# Designing an antibody against Saci_1285

A tryptophan in a loop near the C-terminus is the most distinctive residue of this site on Saci_1285, a UPF0201 protein from Sulfolobus acidocaldarius. The binder was an antibody Fv, made of the variable domains of a heavy chain (HC) and a light chain (LC).

Target sequence: MTRVIVEAVVKPSEDKDKVINAIRNFFDFDKIREEEHGMEKLLIAESNSLTSLLKLHRLLREQRILDAARKYLMKSIVGSRITFMLNKQVAAIGKLSFIDKEHESPLGPIKVTIDYKDPVIVVDWLTPKTAKGVPLWENAIPPEE

Starting design: VH: QVQLQESGPGLVKPSETLSLTCTVSGFSISNSYLHWVRQAPGKGLEWLGVILKPEVSFYNTPFTSRLTISVDTSKNQFSLKLSSVTAADTAVYYCARADSTGFDHWGQGTLVTVSS VL: EIVLTQSPDFQSVTPKEKVTITCRASQSLGRYFHWYQQKPDQSPKLLIKHISTLESGIPSRFSGSGSGTDFTLTINSLEAEDAATYYCQQHSGALITFGQGTKLEIK

All structures and changes in binding described here came from computation, not experiment. Residues are numbered sequentially along each chain rather than by an antibody convention.

In the starting complex, target Trp137 lay against HC Tyr33, HC Ser100, LC Tyr32 and LC His91. Target Asp124, in a helix, made polar contacts with LC Arg31 and LC Tyr32. Each design was built from and compared with the baseline, meaning the best design up to that point.

## 1. HC 33, 53 and 58 with LC 31

The first design changed HC tyrosine 33 to phenylalanine, HC lysine 53 to leucine, HC phenylalanine 58 to leucine and LC arginine 31 to tyrosine. HC Tyr33 had lain along target residues 134 to 138, HC Lys53 against target Val134 and near Arg64, and HC Phe58 against target Ala131. LC Arg31 had formed a salt bridge with target Asp124.

Predicted affinity was far lower, and the baseline stood. The antibody could not be placed reliably, so the loss could not be traced to any one contact.

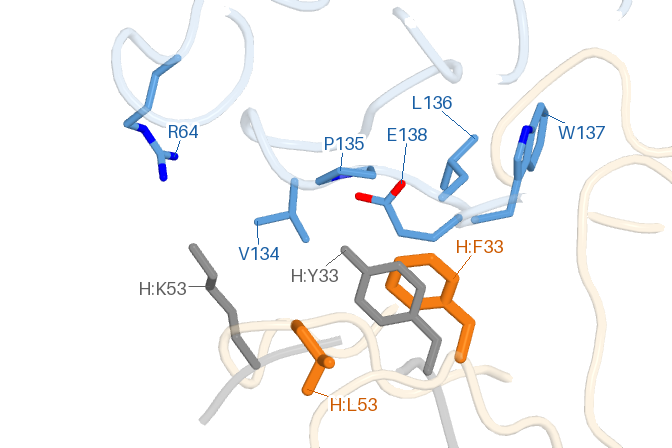
HC tyrosine 33 to phenylalanine and lysine 53 to leucine, with old side chains in gray, new ones in orange, and target Arg64 and Val134 to Glu138 in blue. The close-ups each come from a single predicted structure, whose polar contacts are dashed; the text counts only contacts that most of the models share.

## 2. HC 52, 56, 99 and 100

The HC replacements were leucine 52 to lysine, valine 56 to isoleucine, aspartate 99 to glutamine and serine 100 to asparagine. HC Leu52 had touched target Val134, while HC Ser100 had met target Trp137 and hydrogen-bonded to Asn139. The other two had only grazed the loop.

This design had lower predicted affinity and was dropped. The antibody shifted: HC Ile56 met target Val134 and HC Asn100 met target Ala140, but the new lysine and glutamine found no lasting partner. Target Trp137 lost LC Tyr32 and gained HC His35. The new contacts apparently did not make up for the old ones.

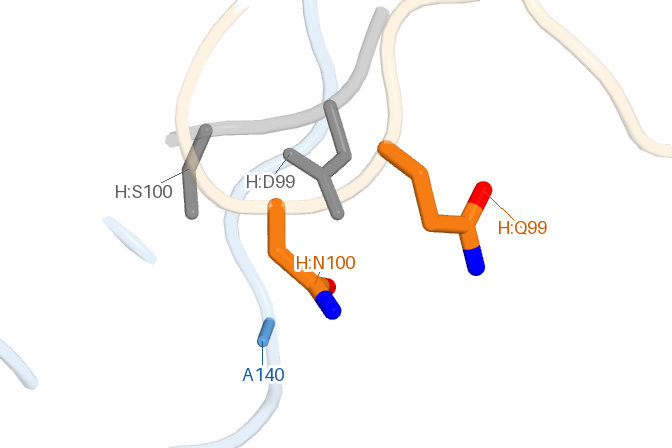
HC serine 100 to asparagine and aspartate 99 to glutamine with target Ala140, the old binder overlaid on the new pose.

## 3. LC 91

A single replacement took LC histidine 91 to valine. This residue, in the third complementarity-determining region (CDR-L3), had rested against target Trp137.

Predicted affinity fell sharply, leaving the baseline unchanged. No dependable pose emerged, but a short, branched valine plausibly could not support the tryptophan as the flat histidine ring had.

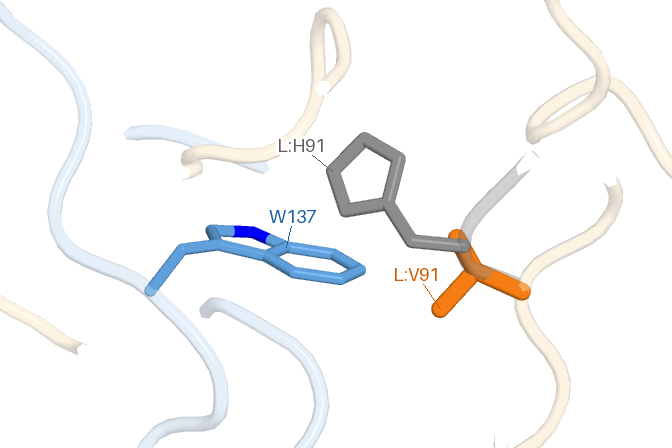
LC histidine 91 to valine, shown with target Trp137.

## 4. HC 52, 53, 99 and 100

This design changed HC leucine 52 to glutamate, lysine 53 to isoleucine, aspartate 99 to glutamate and serine 100 to methionine. The first two had touched target Val134, and the latter two had lain by target Trp137 and Asn139.

The result was a far lower predicted affinity, and the set was discarded. The pose was uncertain. A charge beside a nonpolar valine and the loss of the serine hydroxyl were both possible causes.

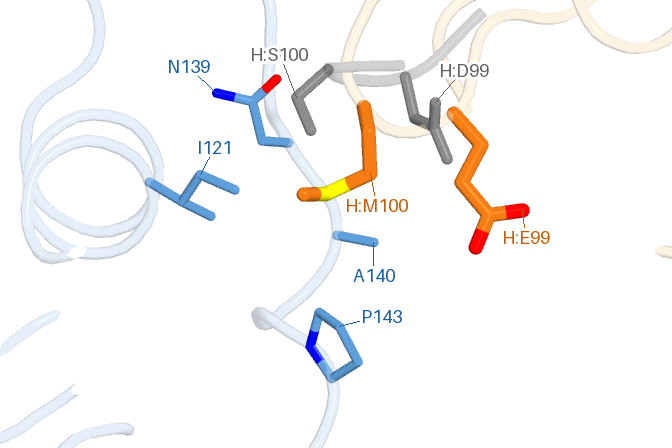
HC serine 100 to methionine and aspartate 99 to glutamate with target Ile121, Asn139, Ala140 and Pro143, the old binder overlaid on the new pose.

## 5. HC 33

HC tyrosine 33 to phenylalanine was next made alone. Besides lying along the target loop, this CDR-H1 tyrosine had hydrogen-bonded to the backbone of target Pro135.

Predicted affinity was probably lower, so tyrosine stayed. Phenylalanine still covered target Pro135 to Glu138 but lost the hydrogen bond and the Val134 contact. The hydroxyl may have helped to seat the large ring.

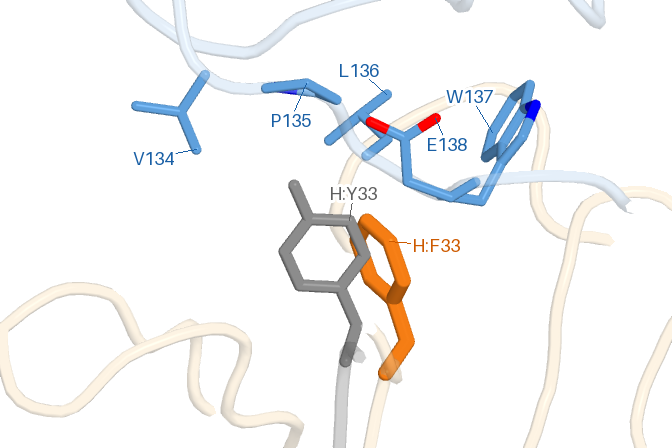
HC tyrosine 33 to phenylalanine beside target Val134 to Glu138.

## 6. HC 101 with LC 31, 93 and 94

HC threonine 101 to serine was combined with LC arginine 31 to tyrosine, glycine 93 to aspartate and alanine 94 to isoleucine. LC Arg31 had paired with target Asp124, and LC Gly93 and Ala94 had brushed target Leu136. HC Thr101 had no regular partner.

Predicted affinity was far higher, and all four replacements entered the baseline. LC Tyr31 hydrogen-bonded to target Asp118 and lay against Val120, while the other new residues made no sustained contact. HC Ser100 gained a hydrogen bond to target Asp124, and HC Phe58 reached target Lys132. Tyrosine may have suited this partly polar, partly nonpolar patch while freeing Asp124 for the serine, although this design did not isolate its effect.

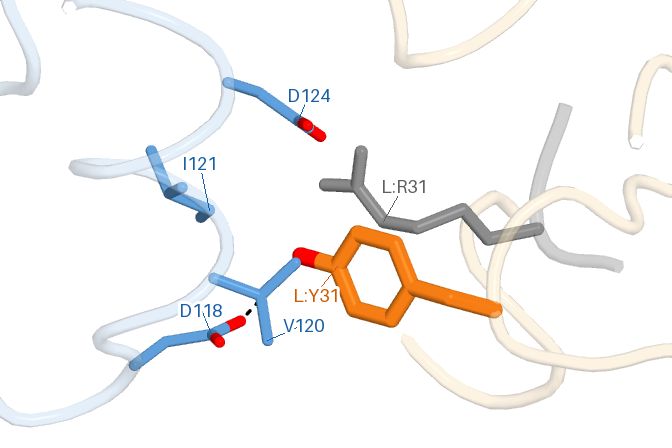
LC arginine 31 to tyrosine with target Asp118, Val120, Ile121 and Asp124.

## 7. HC 54 with LC 31, 33 and 92

The replacements were HC proline 54 to glycine and LC tyrosine 31 to arginine, phenylalanine 33 to leucine and serine 92 to phenylalanine. Of these, only LC Tyr31, at target Asp118 and Val120, and LC Ser92, with a backbone hydrogen bond to target Lys129, had been steadily engaged.

A far lower predicted affinity ruled this design out. LC Phe92 kept the backbone bond, but LC Arg31 turned to target Ile121 and Asn139. HC Leu52 and Val56 lost contacts with the target's nonpolar loop residues. A new salt bridge from HC Lys53 to target Glu138 seemingly could not offset the rearrangement.

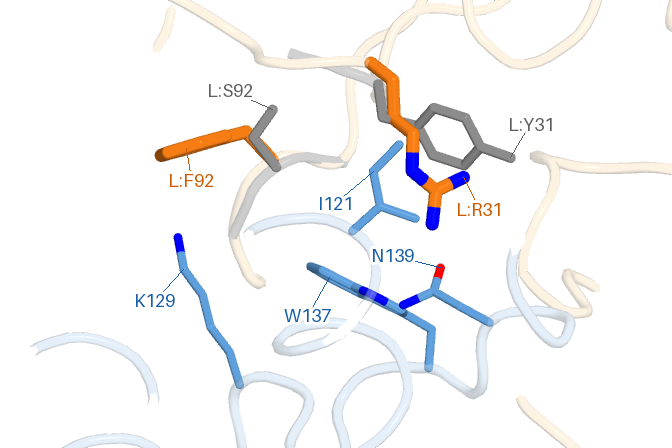
LC tyrosine 31 to arginine and serine 92 to phenylalanine with target Ile121, Lys129, Trp137 and Asn139, the old binder overlaid on the new pose.

## 8. HC 33

This design changed HC tyrosine 33 to proline. The tyrosine had bonded to the backbone of target Pro135 and touched Leu136, Trp137 and Glu138.

Predicted affinity rose slightly, and proline joined the baseline. It retained only the contact with target Trp137, so the contacts did not explain the gain. Proline restricts backbone motion and may have steadied CDR-H1.

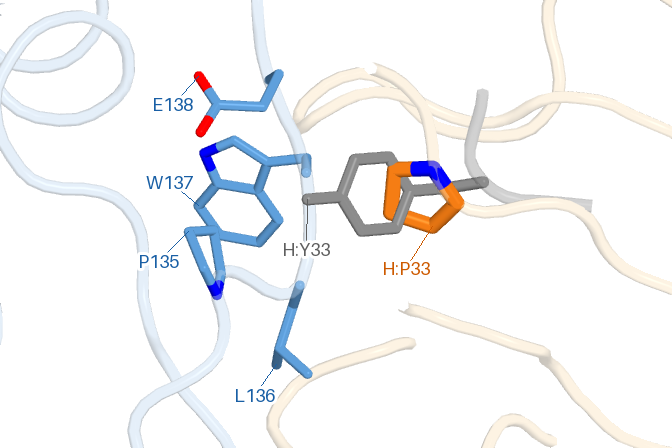
HC tyrosine 33 to proline beside target Pro135 to Glu138.

## 9. HC 99

In CDR-H3, the replacement was HC aspartate 99 to threonine. In the baseline, the aspartate had rested against target Asn139.

Predicted affinity came out higher, and threonine was carried forward. It only skimmed target Trp137 and Asn139. The benefit may have come from removing a negative charge near an acidic stretch of the target.

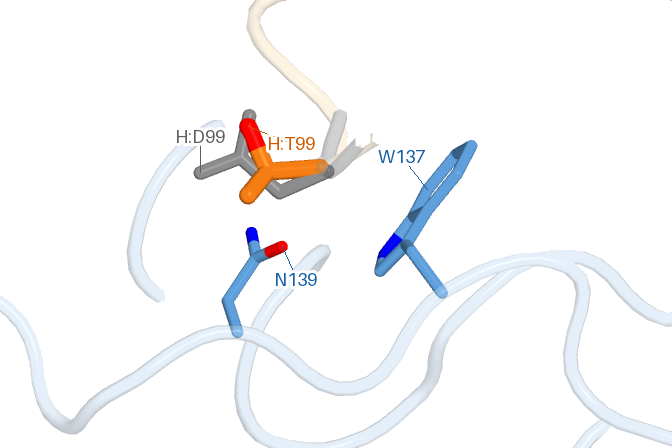
HC aspartate 99 to threonine with target Trp137 and Asn139.

## 10. HC 53

HC lysine 53 to leucine altered a CDR-H2 residue that had leaned on target Val134.

Predicted affinity was essentially unchanged, and lysine remained. Leucine made the same contact, suggesting that either hydrocarbon chain served and that the charge mattered little.

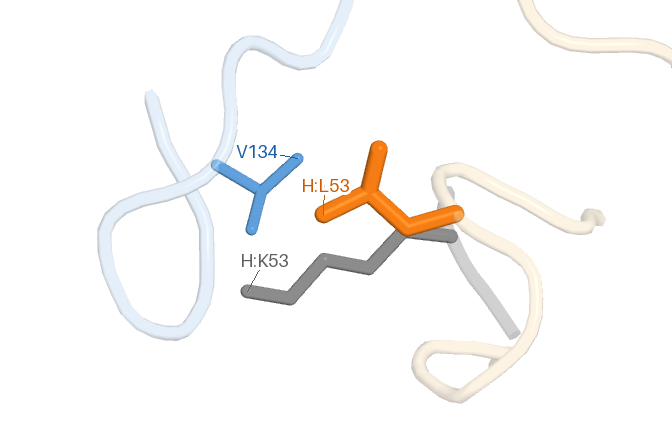
HC lysine 53 to leucine beside target Val134.

## 11. LC 31

The next replacement was LC tyrosine 31 to asparagine, in CDR-L1. The tyrosine had hydrogen-bonded to target Asp118 and lain against both Asp118 and Val120.

With asparagine, predicted affinity was lower, so the baseline kept tyrosine. The new side chain held no stable contact, and HC Ser100 lost its hydrogen bond to target Asp124. Asparagine was probably too short to span the gap. This single replacement supported a role for the tyrosine itself.

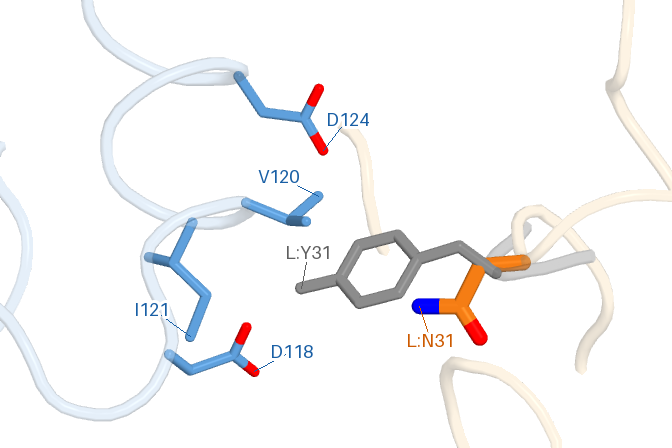
LC tyrosine 31 to asparagine with target Asp118, Val120, Ile121 and Asp124.

## 12. HC 33, 56 and 99 with LC 31

HC proline 33 to tyrosine, valine 56 to proline and threonine 99 to aspartate accompanied LC tyrosine 31 to arginine. HC Pro33 had by now touched target Leu136 and Trp137, and LC Tyr31 had held target Asp118 and Val120. The other two had made only glancing contacts.

Predicted affinity was much lower, and none of the replacements was kept. HC Tyr33 regained its bond to target Pro135 and LC Arg31 its salt bridge to target Asp124, but HC Leu52 and Lys53 came away from target Val134. Undoing earlier favorable changes likely contributed, though the share of HC Pro56 was unknown.

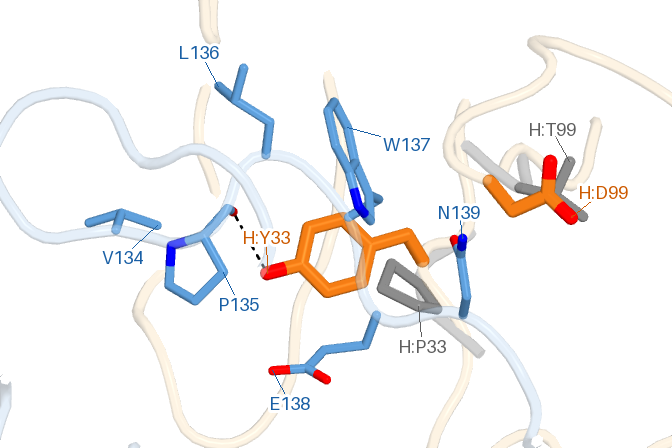
HC proline 33 to tyrosine and threonine 99 to aspartate with target Val134 to Asn139, the old binder overlaid on the new pose.

## 13. HC 99

HC threonine 99 to methionine lengthened a side chain that had scarcely reached target Trp137 and Asn139.

The replacement lowered predicted affinity and was not retained. Methionine pressed against target Asn139, as aspartate had. Since both trailed threonine, neutrality alone seemed insufficient, and small size probably mattered too.

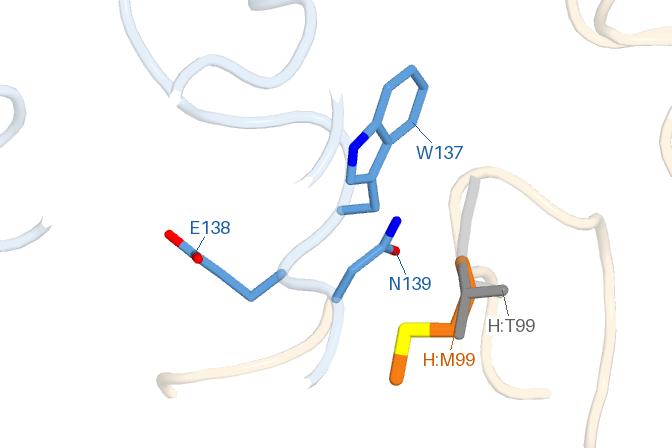
HC threonine 99 to methionine with target Trp137, Glu138 and Asn139.

## 14. HC 53, 99 and 100 with LC 32

This design joined HC lysine 53 to leucine, threonine 99 to histidine and serine 100 to glutamine with LC tyrosine 32 to methionine. HC Lys53 had touched target Val134, and HC Thr99 had grazed the loop. HC Ser100 and LC Tyr32 had each flanked target Trp137 and hydrogen-bonded to Asp124, with further bonds to target Asn139 and Arg70, respectively.

Predicted affinity dropped steeply, and the baseline held. No trustworthy pose was found. Because HC Leu53 had been neutral alone, the other replacements were likelier causes, particularly those of the well-connected serine and tyrosine.

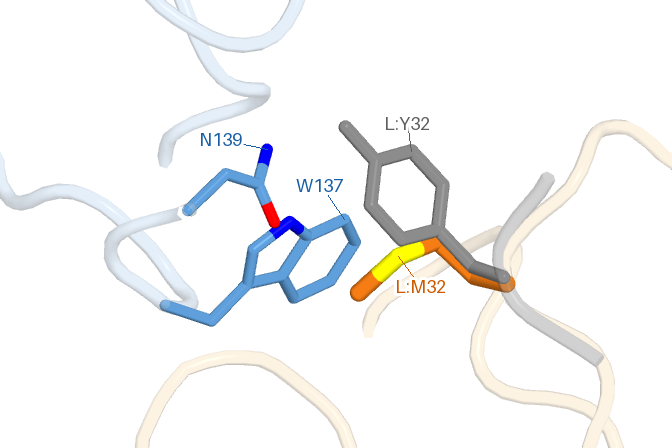
LC tyrosine 32 to methionine with target Trp137 and Asn139, the old binder overlaid on the new pose.

## 15. HC 33

HC proline 33 to asparagine put a polar residue where the ring had met target Leu136 and Trp137.

Predicted affinity was lower, and proline stayed. Asparagine exchanged that packing for a hydrogen bond to the backbone of target Leu136. Such a bond apparently could not substitute for nonpolar contact or for proline's rigidity.

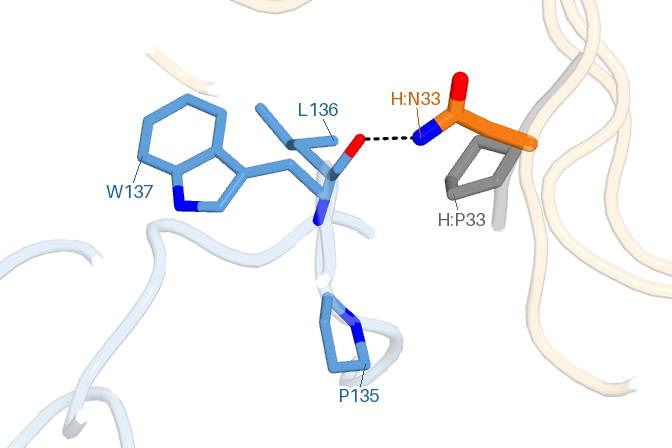
HC proline 33 to asparagine with target Pro135, Leu136 and Trp137.

## The final design

Design 9 was the best overall, with far higher predicted affinity than the start and a confidently modelled interface. It carried HC Pro33, Thr99 and Ser101 together with LC Tyr31, Asp93 and Ile94.

Final sequence: VH: QVQLQESGPGLVKPSETLSLTCTVSGFSISNSPLHWVRQAPGKGLEWLGVILKPEVSFYNTPFTSRLTISVDTSKNQFSLKLSSVTAADTAVYYCARATSSGFDHWGQGTLVTVSS VL: EIVLTQSPDFQSVTPKEKVTITCRASQSLGYYFHWYQQKPDQSPKLLIKHISTLESGIPSRFSGSGSGTDFTLTINSLEAEDAATYYCQQHSDILITFGQGTKLEIK

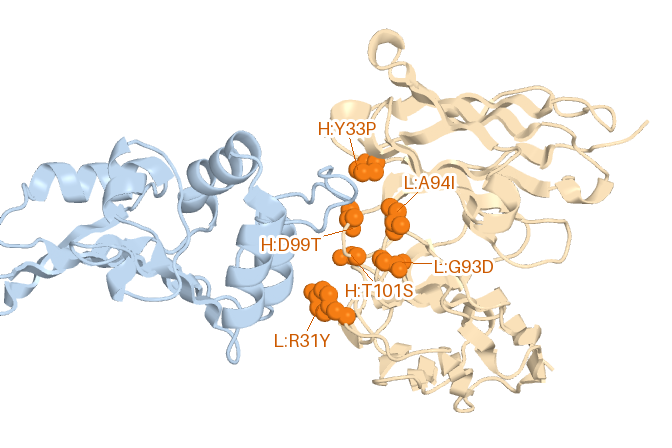
The final complex, with the target in pale blue, the binder in pale orange and side chains that differ from the start as orange spheres.

## What this target wants from a binder

The predictions favored surrounding target Trp137 while offering neutral hydrogen-bond donors to target Asp118 and Asp124. LC Tyr31 supplied both reach and a hydroxyl, and LC Tyr32 and the small HC Ser100 each linked Trp137 to Asp124. HC Leu52 and Phe58 added nonpolar contact along the loop, though these last four positions were changed only in groups.

Single replacements favored proline at HC 33, narrowly over tyrosine, and a small, neutral threonine at HC 99. In the starting design, histidine was strongly preferred to valine at LC 91. HC 53 accepted either lysine or leucine.

The predictions argued against asparagine at LC 31 or HC 33 and against aspartate or methionine at HC 99. Less certainly, because the evidence came from combined replacements, they also disfavored arginine at LC 31, a charge at HC 52, a larger side chain at HC 100 and loss of the ring at LC 32.